User: What surface does this 66-residue minibinder cover on its target, a Streptomyces sigma-70 family RNA polymerase sigma factor?

Target sequence: MRRARISDIRIGFEAFCEANREPYVRYAEKWIDDLAEARRCVEAVFDALEPRWVSVLGTQSPAARVWKDLRAEAAHRTPDVGSPAGKFHAVLRDDQADIVLLHHDLRLPLERAARLMGLDRPIAQALLRGAERDLSERFEA

Starting binder: RRRRRRRSSRRLRRILRRLEKVYDKLDDSGGDGDFSDFSKVFAKMLALLLPLLEEFLKEEEEEEED

In silico complex, binder last:
């Protein structure tokens, strides 16, 4: 009976990874212009997360914690700013760049992008509107 | 072109069903507060997973049409 409880927590971790793997890889691909390396990036994030899964679940926003780890790992594997993600992060705040990449470049609904980033929808909306304004002003020059 | 999504959806539904059965089993203990640390972790895990599963299932519905 007690082993079933531990097994269920691990199965929940597996479900989290399965649900997020594809969008995480698509995001990592915007940093790392190599699908195989983008997949390795995401698996590295999951490997590091596994031993800390219960601890992460205890945080205020587990999704936001894992998202920050994903962004850091992808950026670490991308030393140059030539990638689409690097270009957006060079001119926008990190959260603004990410919401733009997810919503406009990857064409995810805002609600889904917010969920991946661990943001409340109103916060995600404000980030997106601010980013769109900043980008519009840059390209009107 | 991607068949991995259908396999993931069936696996996630199976996993969710297992987690719900475990939760029901914990509920049989009469709601004793002393096991609440595990119940709190499990509840937070479900709260995290449910929106992800909902989005995943919506995506599959859109791709099931011919």
């Amino acid at each position: 009976m007690r082993r079933a409880r531990i097994s269920d927590i691990r199965i929940g971790f597996e479900a989290f990874c399965e649900a997020n793997r594809e969008p995480y890889v698509r995001y990592a691909e915007k940093w790392i212009d190599d699908l195989a390396e983008a997949r390795r990036c995401v698996e590295a994030v999951f490997d590091a997360l596994e031993p800390r899964w219960v601890s992460v679940l205890g945080t205020q926003s587990p999704a936001a914690r894992v998202w920050k780890d994903l962004r850091a790992e992808a950026a670490h594997r991308t030393p140059d700013v030539g990638s689409p993600a690097g270009k957006f992060h060079a001119v926008l705040r990190d959260d603004q760049a990410d919401i733009v990449l997810l919503h406009h470049d990857l064409r995810l609904p805002l609600e889904r992008a917010a969920r991946l980033m661990g943001l409340d929808r109103p916060i995600a909306q404000a980030l997106l509107r601010g980013a769109e304004r900043d980008l519009s002003e840059r390209f009107e020059a | 072109r991607r068949r991995r999504r259908r396999r993931s959806s069936r696996r996630l539904r199976r996993i969710l069903r297992r987690l719900e059965k475990v939760y029901d089993k914990l509920d049989d203990s009469g709601g004793d507060g002393d096991f609440s640390d595990f119940s709190k972790v499990f509840a937070k895990m479900l709260a995290l997973l449910l929106p992800l599963l909902e989005e995943f299932l919506k995506e599959e519905e859109e791709e099931e049409e011919d």

Expert: Its two helices cover a largely nonpolar patch that includes target I11, G12, A15, F16, A19, W53 and L57. Around it lie the target's acidic D8, E14, E18 and E22 and basic R112 and R115. All structures and outcomes here are computed predictions, plausible but unverified by measurement. Each variant is compared with the parent, the best design so far.

User: Describe how the variant with F to Q at position 56 binds compared with the parent.

Expert: It is predicted to bind more weakly. Binder F56, in helix 2, only grazes target A19, yet with glutamine the binder has no reliable placement. That light contact alone does little to explain the loss.

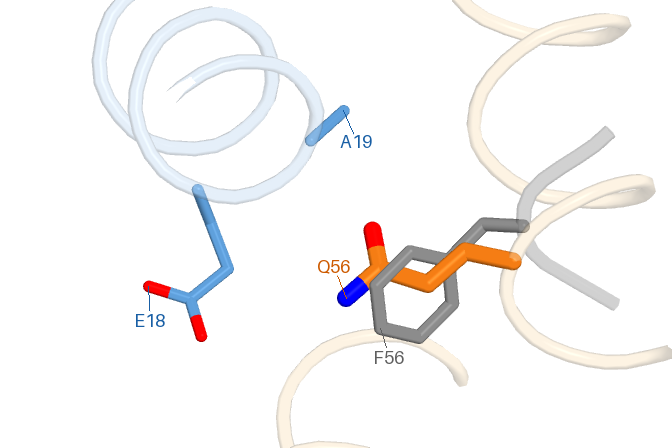
F to Q at position 56 near target E18 and A19, with the old side chain gray, the new one orange and target residues blue. Only one of the repeated predictions is pictured each time, with dashes for its possible hydrogen bonds; the text goes by what most predictions agree on, which may be fewer bonds.

User: Does L to Y at position 26, with L to R at position 49, make a better binder?

Expert: No, a poorer one is predicted, with an uncertain pose. The binder's loop residue L26 rests against target R5, while L49 in helix 2 covers target G12, A15 and F16. Burying a charge on that patch is probably costly, though the two substitutions are not separated.

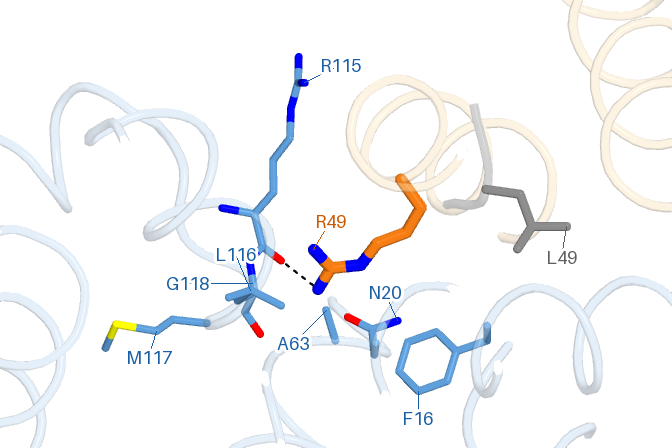
L to R at position 49, with target F16, N20 and R115 among the residues shown.

User: Tell me whether V to A at position 22 leaves binding better or worse.

Expert: Far better, by prediction, and this variant becomes the parent. Valine in helix 1 presses against target D8, whereas alanine hardly reaches it. Binder R18 gains a salt bridge to D8 and a hydrogen bond to target S7, and binder F56 settles onto target A19. Trimming a branched, nonpolar group beside a carboxylate may let the helix seat more favorably.

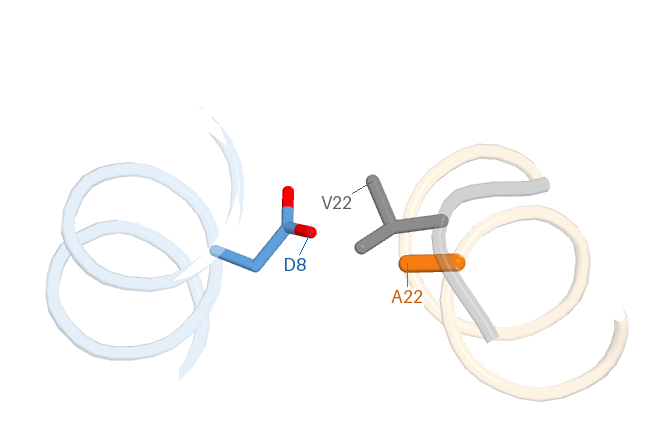
V to A at position 22, beside target D8.

User: Pick the word for binding with E to R at position 55: stronger or weaker?

Expert: Weaker, by a large predicted margin. Binder E55 in helix 2 lies against target R112 and forms a salt bridge with target R115. The variant has no dependable pose, plausibly because attraction to those arginines turns into repulsion.

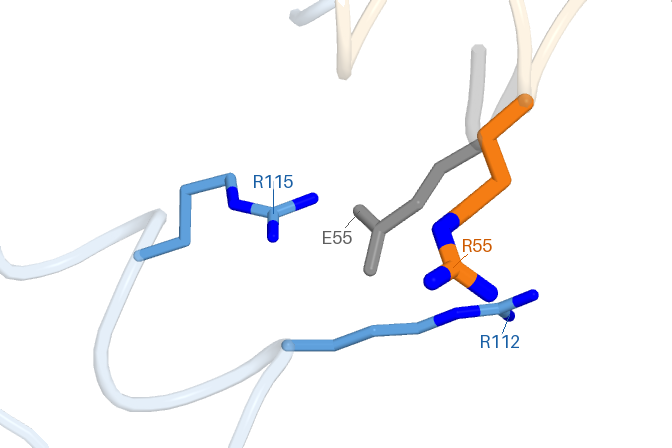
E to R at position 55, with target R112 and R115.

User: How does F to Q at position 56 compare now that the parent carries A22?

Expert: It is expected to bind more weakly than the parent. The ring now sits on target A19, which glutamine only brushes. Binder S8 also loses its hydrogen bond to target E18, and binder L12 comes off target A15 and E18. The ring may therefore help seat both helices.

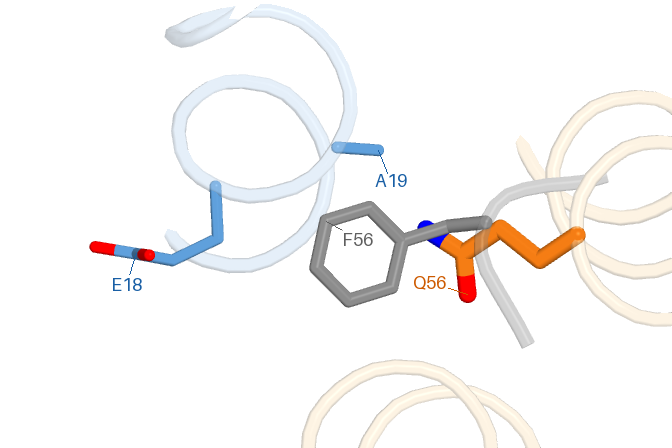
F to Q at position 56, shown with target E18 and A19.

User: Is the variant with S to R at position 8 a better binder?

Expert: No, it is modelled as a poorer one. Binder S8 in helix 1 hydrogen-bonds to target E18. Arginine makes a salt bridge there instead, but binder R18 loses its hydrogen bond to target S7. The longer side chain may shift the helix enough to outweigh the new charge pair.

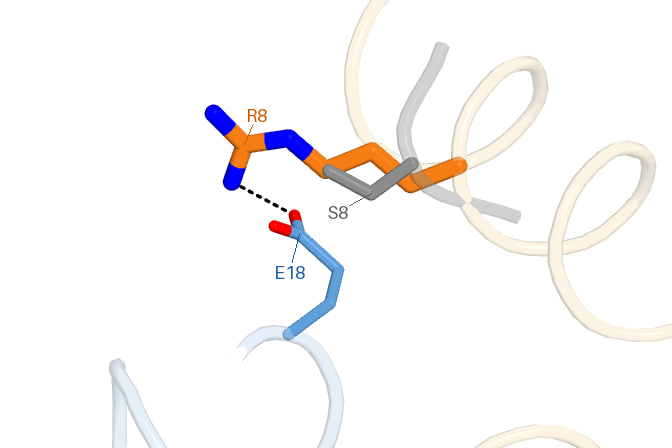
S to R at position 8, beside target E18.

User: Does E to D at position 55 leave binding better or worse?

Expert: Neither; predicted binding is about equal, so the parent stays. Aspartate keeps the salt bridge to target R115 and adds one to R112, while binder E59 comes near the like-charged target E22. Given the arginine result, charge seems to matter more than length at position 55.

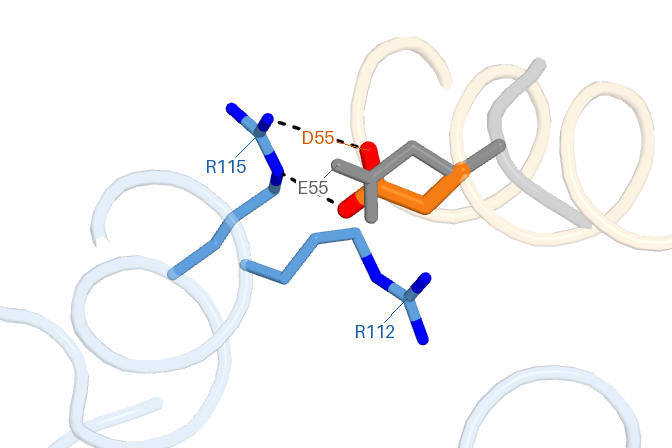
E to D at position 55, with target R112 and R115.

User: Stronger or weaker with L to T at position 26?

Expert: Neither; the two are computed to be about equal. In this parent the loop leucine only skims target R5, and threonine makes no lasting contact, so there is apparently little to lose. The parent keeps leucine.

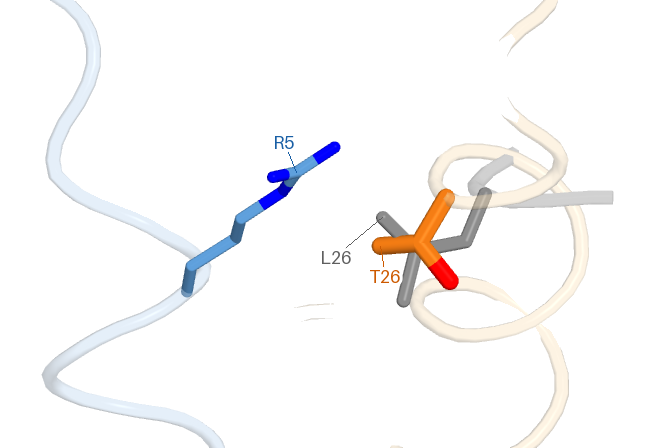
L to T at position 26, near target R5.

User: Describe binding with R to K at position 18 and K to H at position 25.

Expert: It is predicted to be far weaker than the parent's, with no settled pose. Both sit in helix 1, where binder R18 engages target S7, D8 and I11 and binder K25 has no steady partner. Lysine keeps the charge but lacks arginine's broad hydrogen-bonding group, a possible cause that this pair cannot isolate.

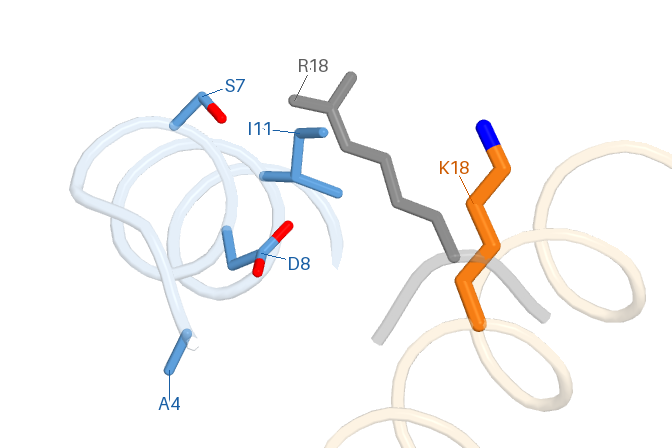
R to K at position 18, with target S7, D8 and I11.

User: Do F to M at position 42 and L to N at position 49 give a better binder?

Expert: No, a much poorer one is predicted, and its placement is unclear. In helix 2, binder F42 lightly touches target D8 and I9, while L49 covers target G12, A15 and F16. Both polar replacements of L49 accompany losses, suggesting that the patch needs a nonpolar partner, but neither comes alone.

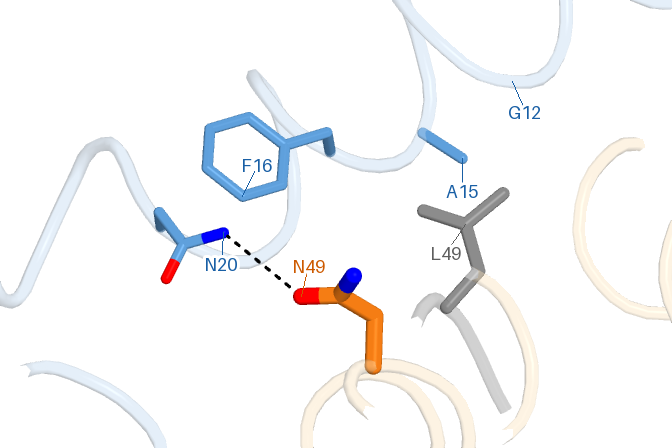
L to N at position 49, with target G12, A15 and F16.

User: Tell me whether R to E at position 18 leaves binding better or worse.

Expert: Far worse, in the prediction. Glutamate gives up arginine's contacts with target S7, D8 and I11 and merely grazes target R2. Binder L19 leaves target D8, while binder F38 and F42 meet target A4. Repulsion between the new acid and D8 probably displaces this end of the binder.

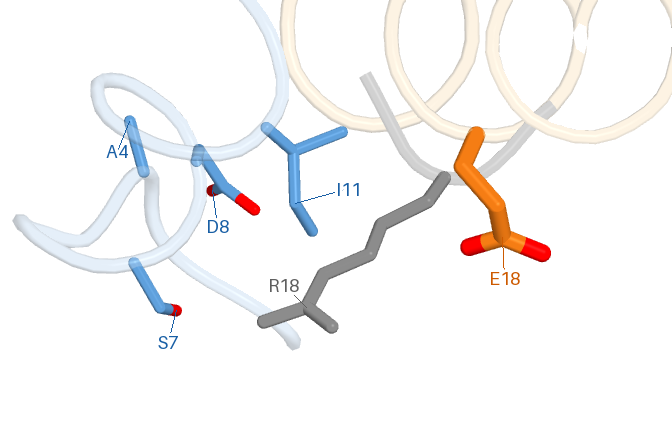
R to E at position 18, with target S7, D8 and I11.

User: Pick the word for K to E at position 44 with L to F at position 52: stronger or weaker?

Expert: Much weaker, as modelled, with no trustworthy pose. In helix 2, binder K44 hydrogen-bonds to the backbone of target L57 and T59, and binder L52 fits against target F16, N20 and R115. Glutamate cannot donate those bonds, and phenylalanine may crowd the leucine's site. Either or both could be responsible.

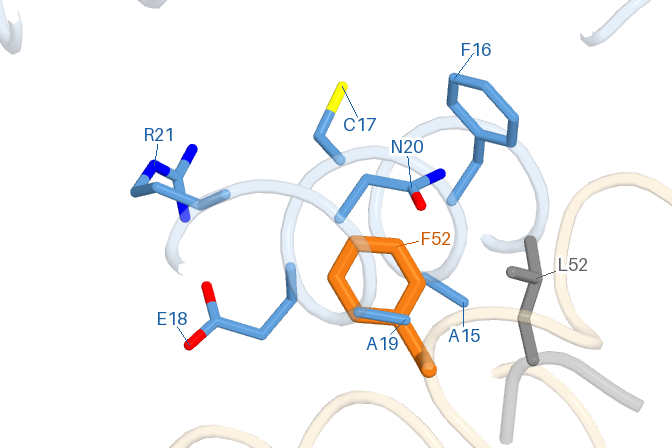
L to F at position 52, overlaid on the parent's pose, near target F16, A19 and N20.

User: How does the variant with R to I at position 5 bind compared with the parent?

Expert: It is expected to bind far more weakly. Binder R5, early in helix 1, forms a salt bridge with target E22. Isoleucine cannot, and the variant finds no convincing placement, suggesting that this charge pair helps anchor the helix.

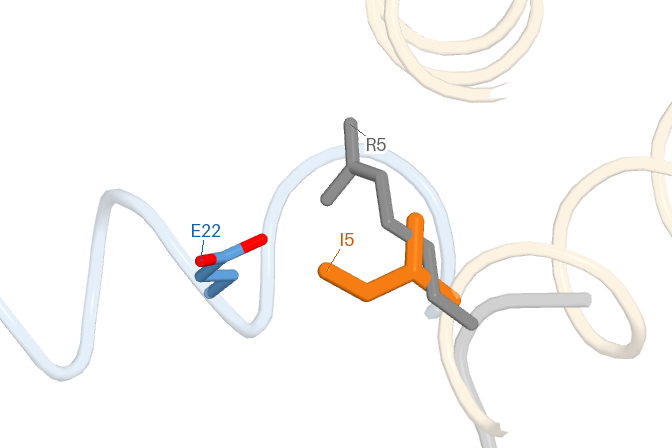
R to I at position 5, overlaid on the parent's pose, near target E22.

User: Is the binder better with R to W at position 18 and K to M at position 44?

Expert: No, it is predicted to be far poorer, and its pose is unresolved. Tryptophan cannot form the salt bridge to target D8, and methionine lacks the amino group that bonds to the backbone of target L57 and T59. Nonpolar bulk seems a poor substitute, though each substitution's share is unknown.

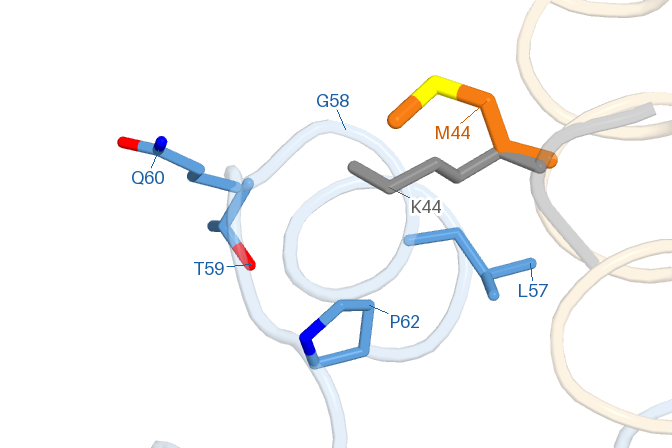
K to M at position 44, with target L57, T59 and P62.

User: Better or worse with P to Y at position 51 and E to D at position 55?

Expert: Worse, by prediction. Tyrosine in helix 2 rests on target R115 as proline does, and aspartate pairs with target R112 and R115. However, binder K44 loses contact with target P62, and binder L48 with target W53. Since the aspartate alone is about neutral, tyrosine is the likelier cause, perhaps by reshaping the helix.

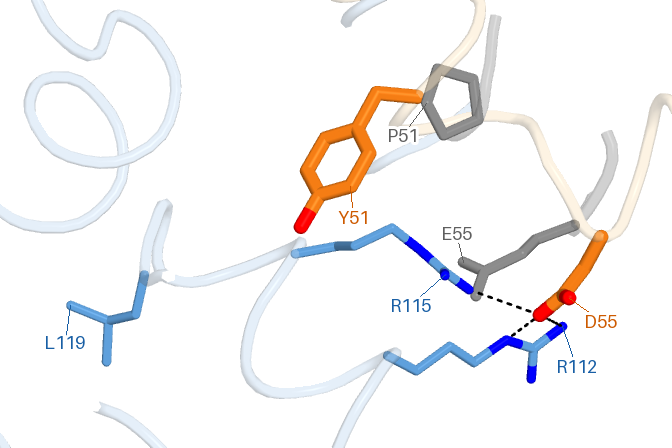
P to Y at position 51 and E to D at position 55, with target R112 and R115.

User: Is binding stronger or weaker with L to A at position 52?

Expert: Weaker, as computed. Binder L52 reaches target F16, N20 and R115, whereas alanine only brushes target A19 and N20. A lone methyl group probably leaves that space underfilled.

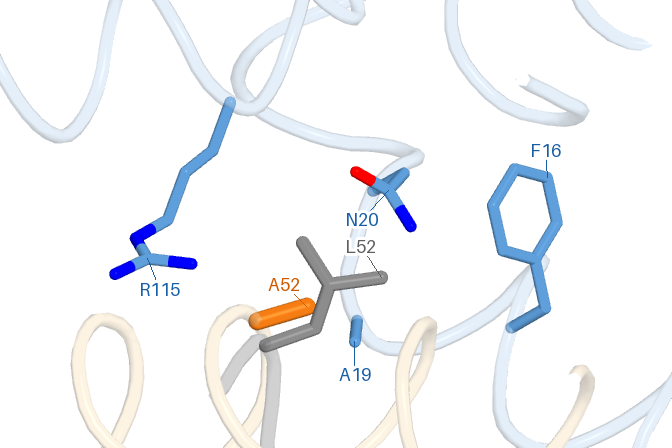
L to A at position 52, with target F16, A19, N20 and R115.

User: Describe binding with R to Q at position 5 and L to M at position 53.

Expert: It is predicted to be far weaker than the parent's, with no reliable pose. Neutral glutamine cannot keep the salt bridge to target E22, while binder L53 in helix 2 has only glancing contact with target A15 and A19. The isoleucine result points toward the loss of binder R5, although methionine may contribute.

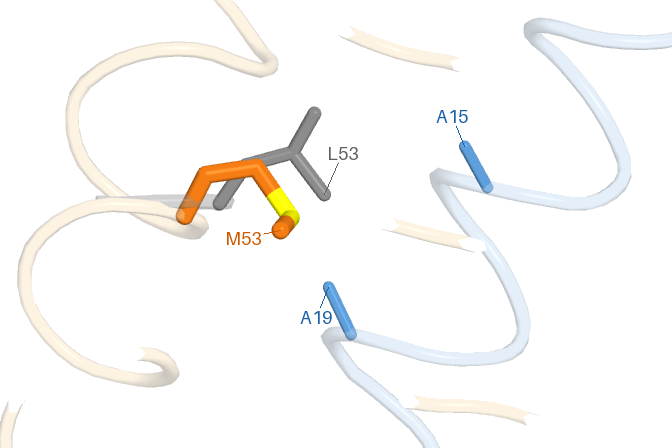
L to M at position 53, near target A15 and A19.

User: Does R to K at position 11 make a better binder?

Expert: No, they are predicted to be on par, and the parent keeps arginine. Either side chain forms a salt bridge from helix 1 to target E14, so either positive group seems to serve.

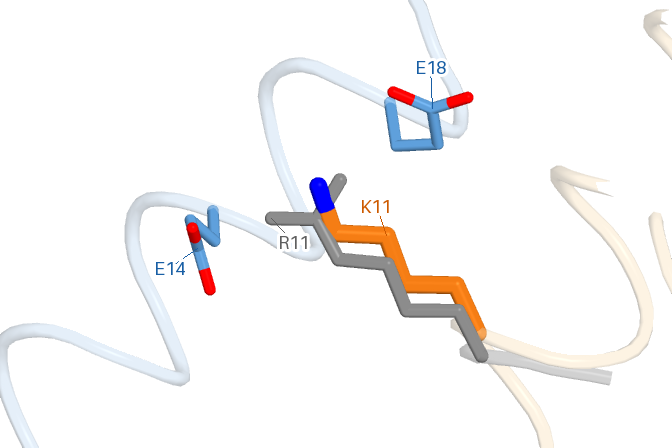
R to K at position 11, with target E14 and E18.

User: Tell me whether K to H at position 25, with L to Y at position 46, leaves binding better or worse.

Expert: Far better, by prediction, and this variant becomes the parent. Histidine just reaches target M1 and R2, where lysine has no steady contact. Position 46, in helix 2, has no lasting target partner before or after. Binder F42 gains contact with target D8, while binder L48 and P51 lose theirs with target W53 and R115, respectively. These contacts do not explain so large a gain, and neither substitution can take the credit alone. Histidine's presence here does hint that lysine at position 18 drives the loss in the earlier pair.

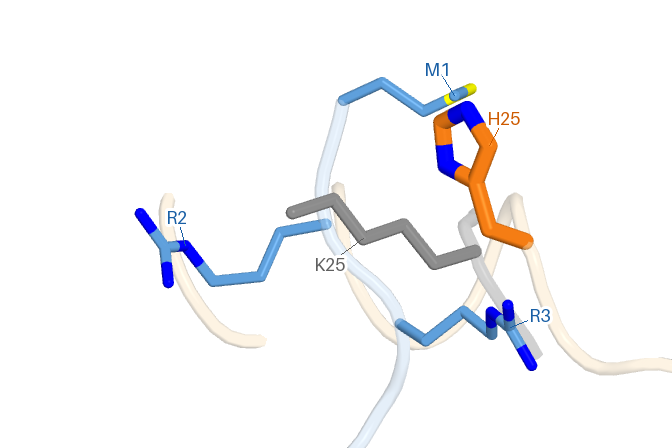
K to H at position 25, with target M1, R2 and R3.

User: Which design comes out best overall?

Expert: It carries V to A at position 22, K to H at position 25 and L to Y at position 46. It is predicted to bind far better than the start, with a confidently modelled interface.

Final binder: RRRRRRRSSRRLRRILRRLEKAYDHLDDSGGDGDFSDFSKVFAKMYALLLPLLEEFLKEEEEEEED

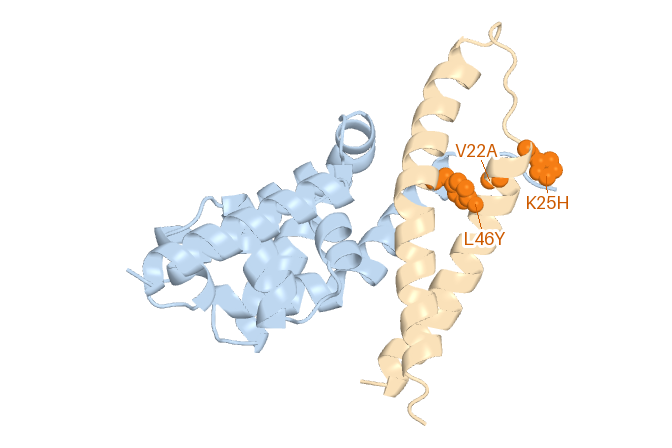
The whole final complex, with the target pale blue, the binder pale orange and side chains that differ from the start as orange spheres.

User: What does this target want from a binder?

Expert: The predictions favor a nonpolar center. Binder L12, I15, L48, L49, L52 and F56 cover the target helix from I11 to N20, while binder F38, V41, F42 and M45 extend the interface toward target A4, I9 and L57. Single substitutions support leucine over alanine at 52 and phenylalanine over glutamine at 56; the rest relies on contacts or paired changes.

Around that center they favor matched polar groups: binder R5 for target E22, R18 for target S7 and D8, arginine or lysine at 11 for target E14, and either acid at 55 for target R112 and R115. Serine is preferred to arginine at binder position 8, and binder K44 appears useful for bonding to the target backbone. Alanine is favored over valine at 22, and binder H25 and Y46 are favored as a pair.

They argue against reversing the binder's charge at 18 or 55 or removing it at 5. With less certainty, they also disfavor polar residues at 49, tyrosine at 51 and replacing the lysine at 44.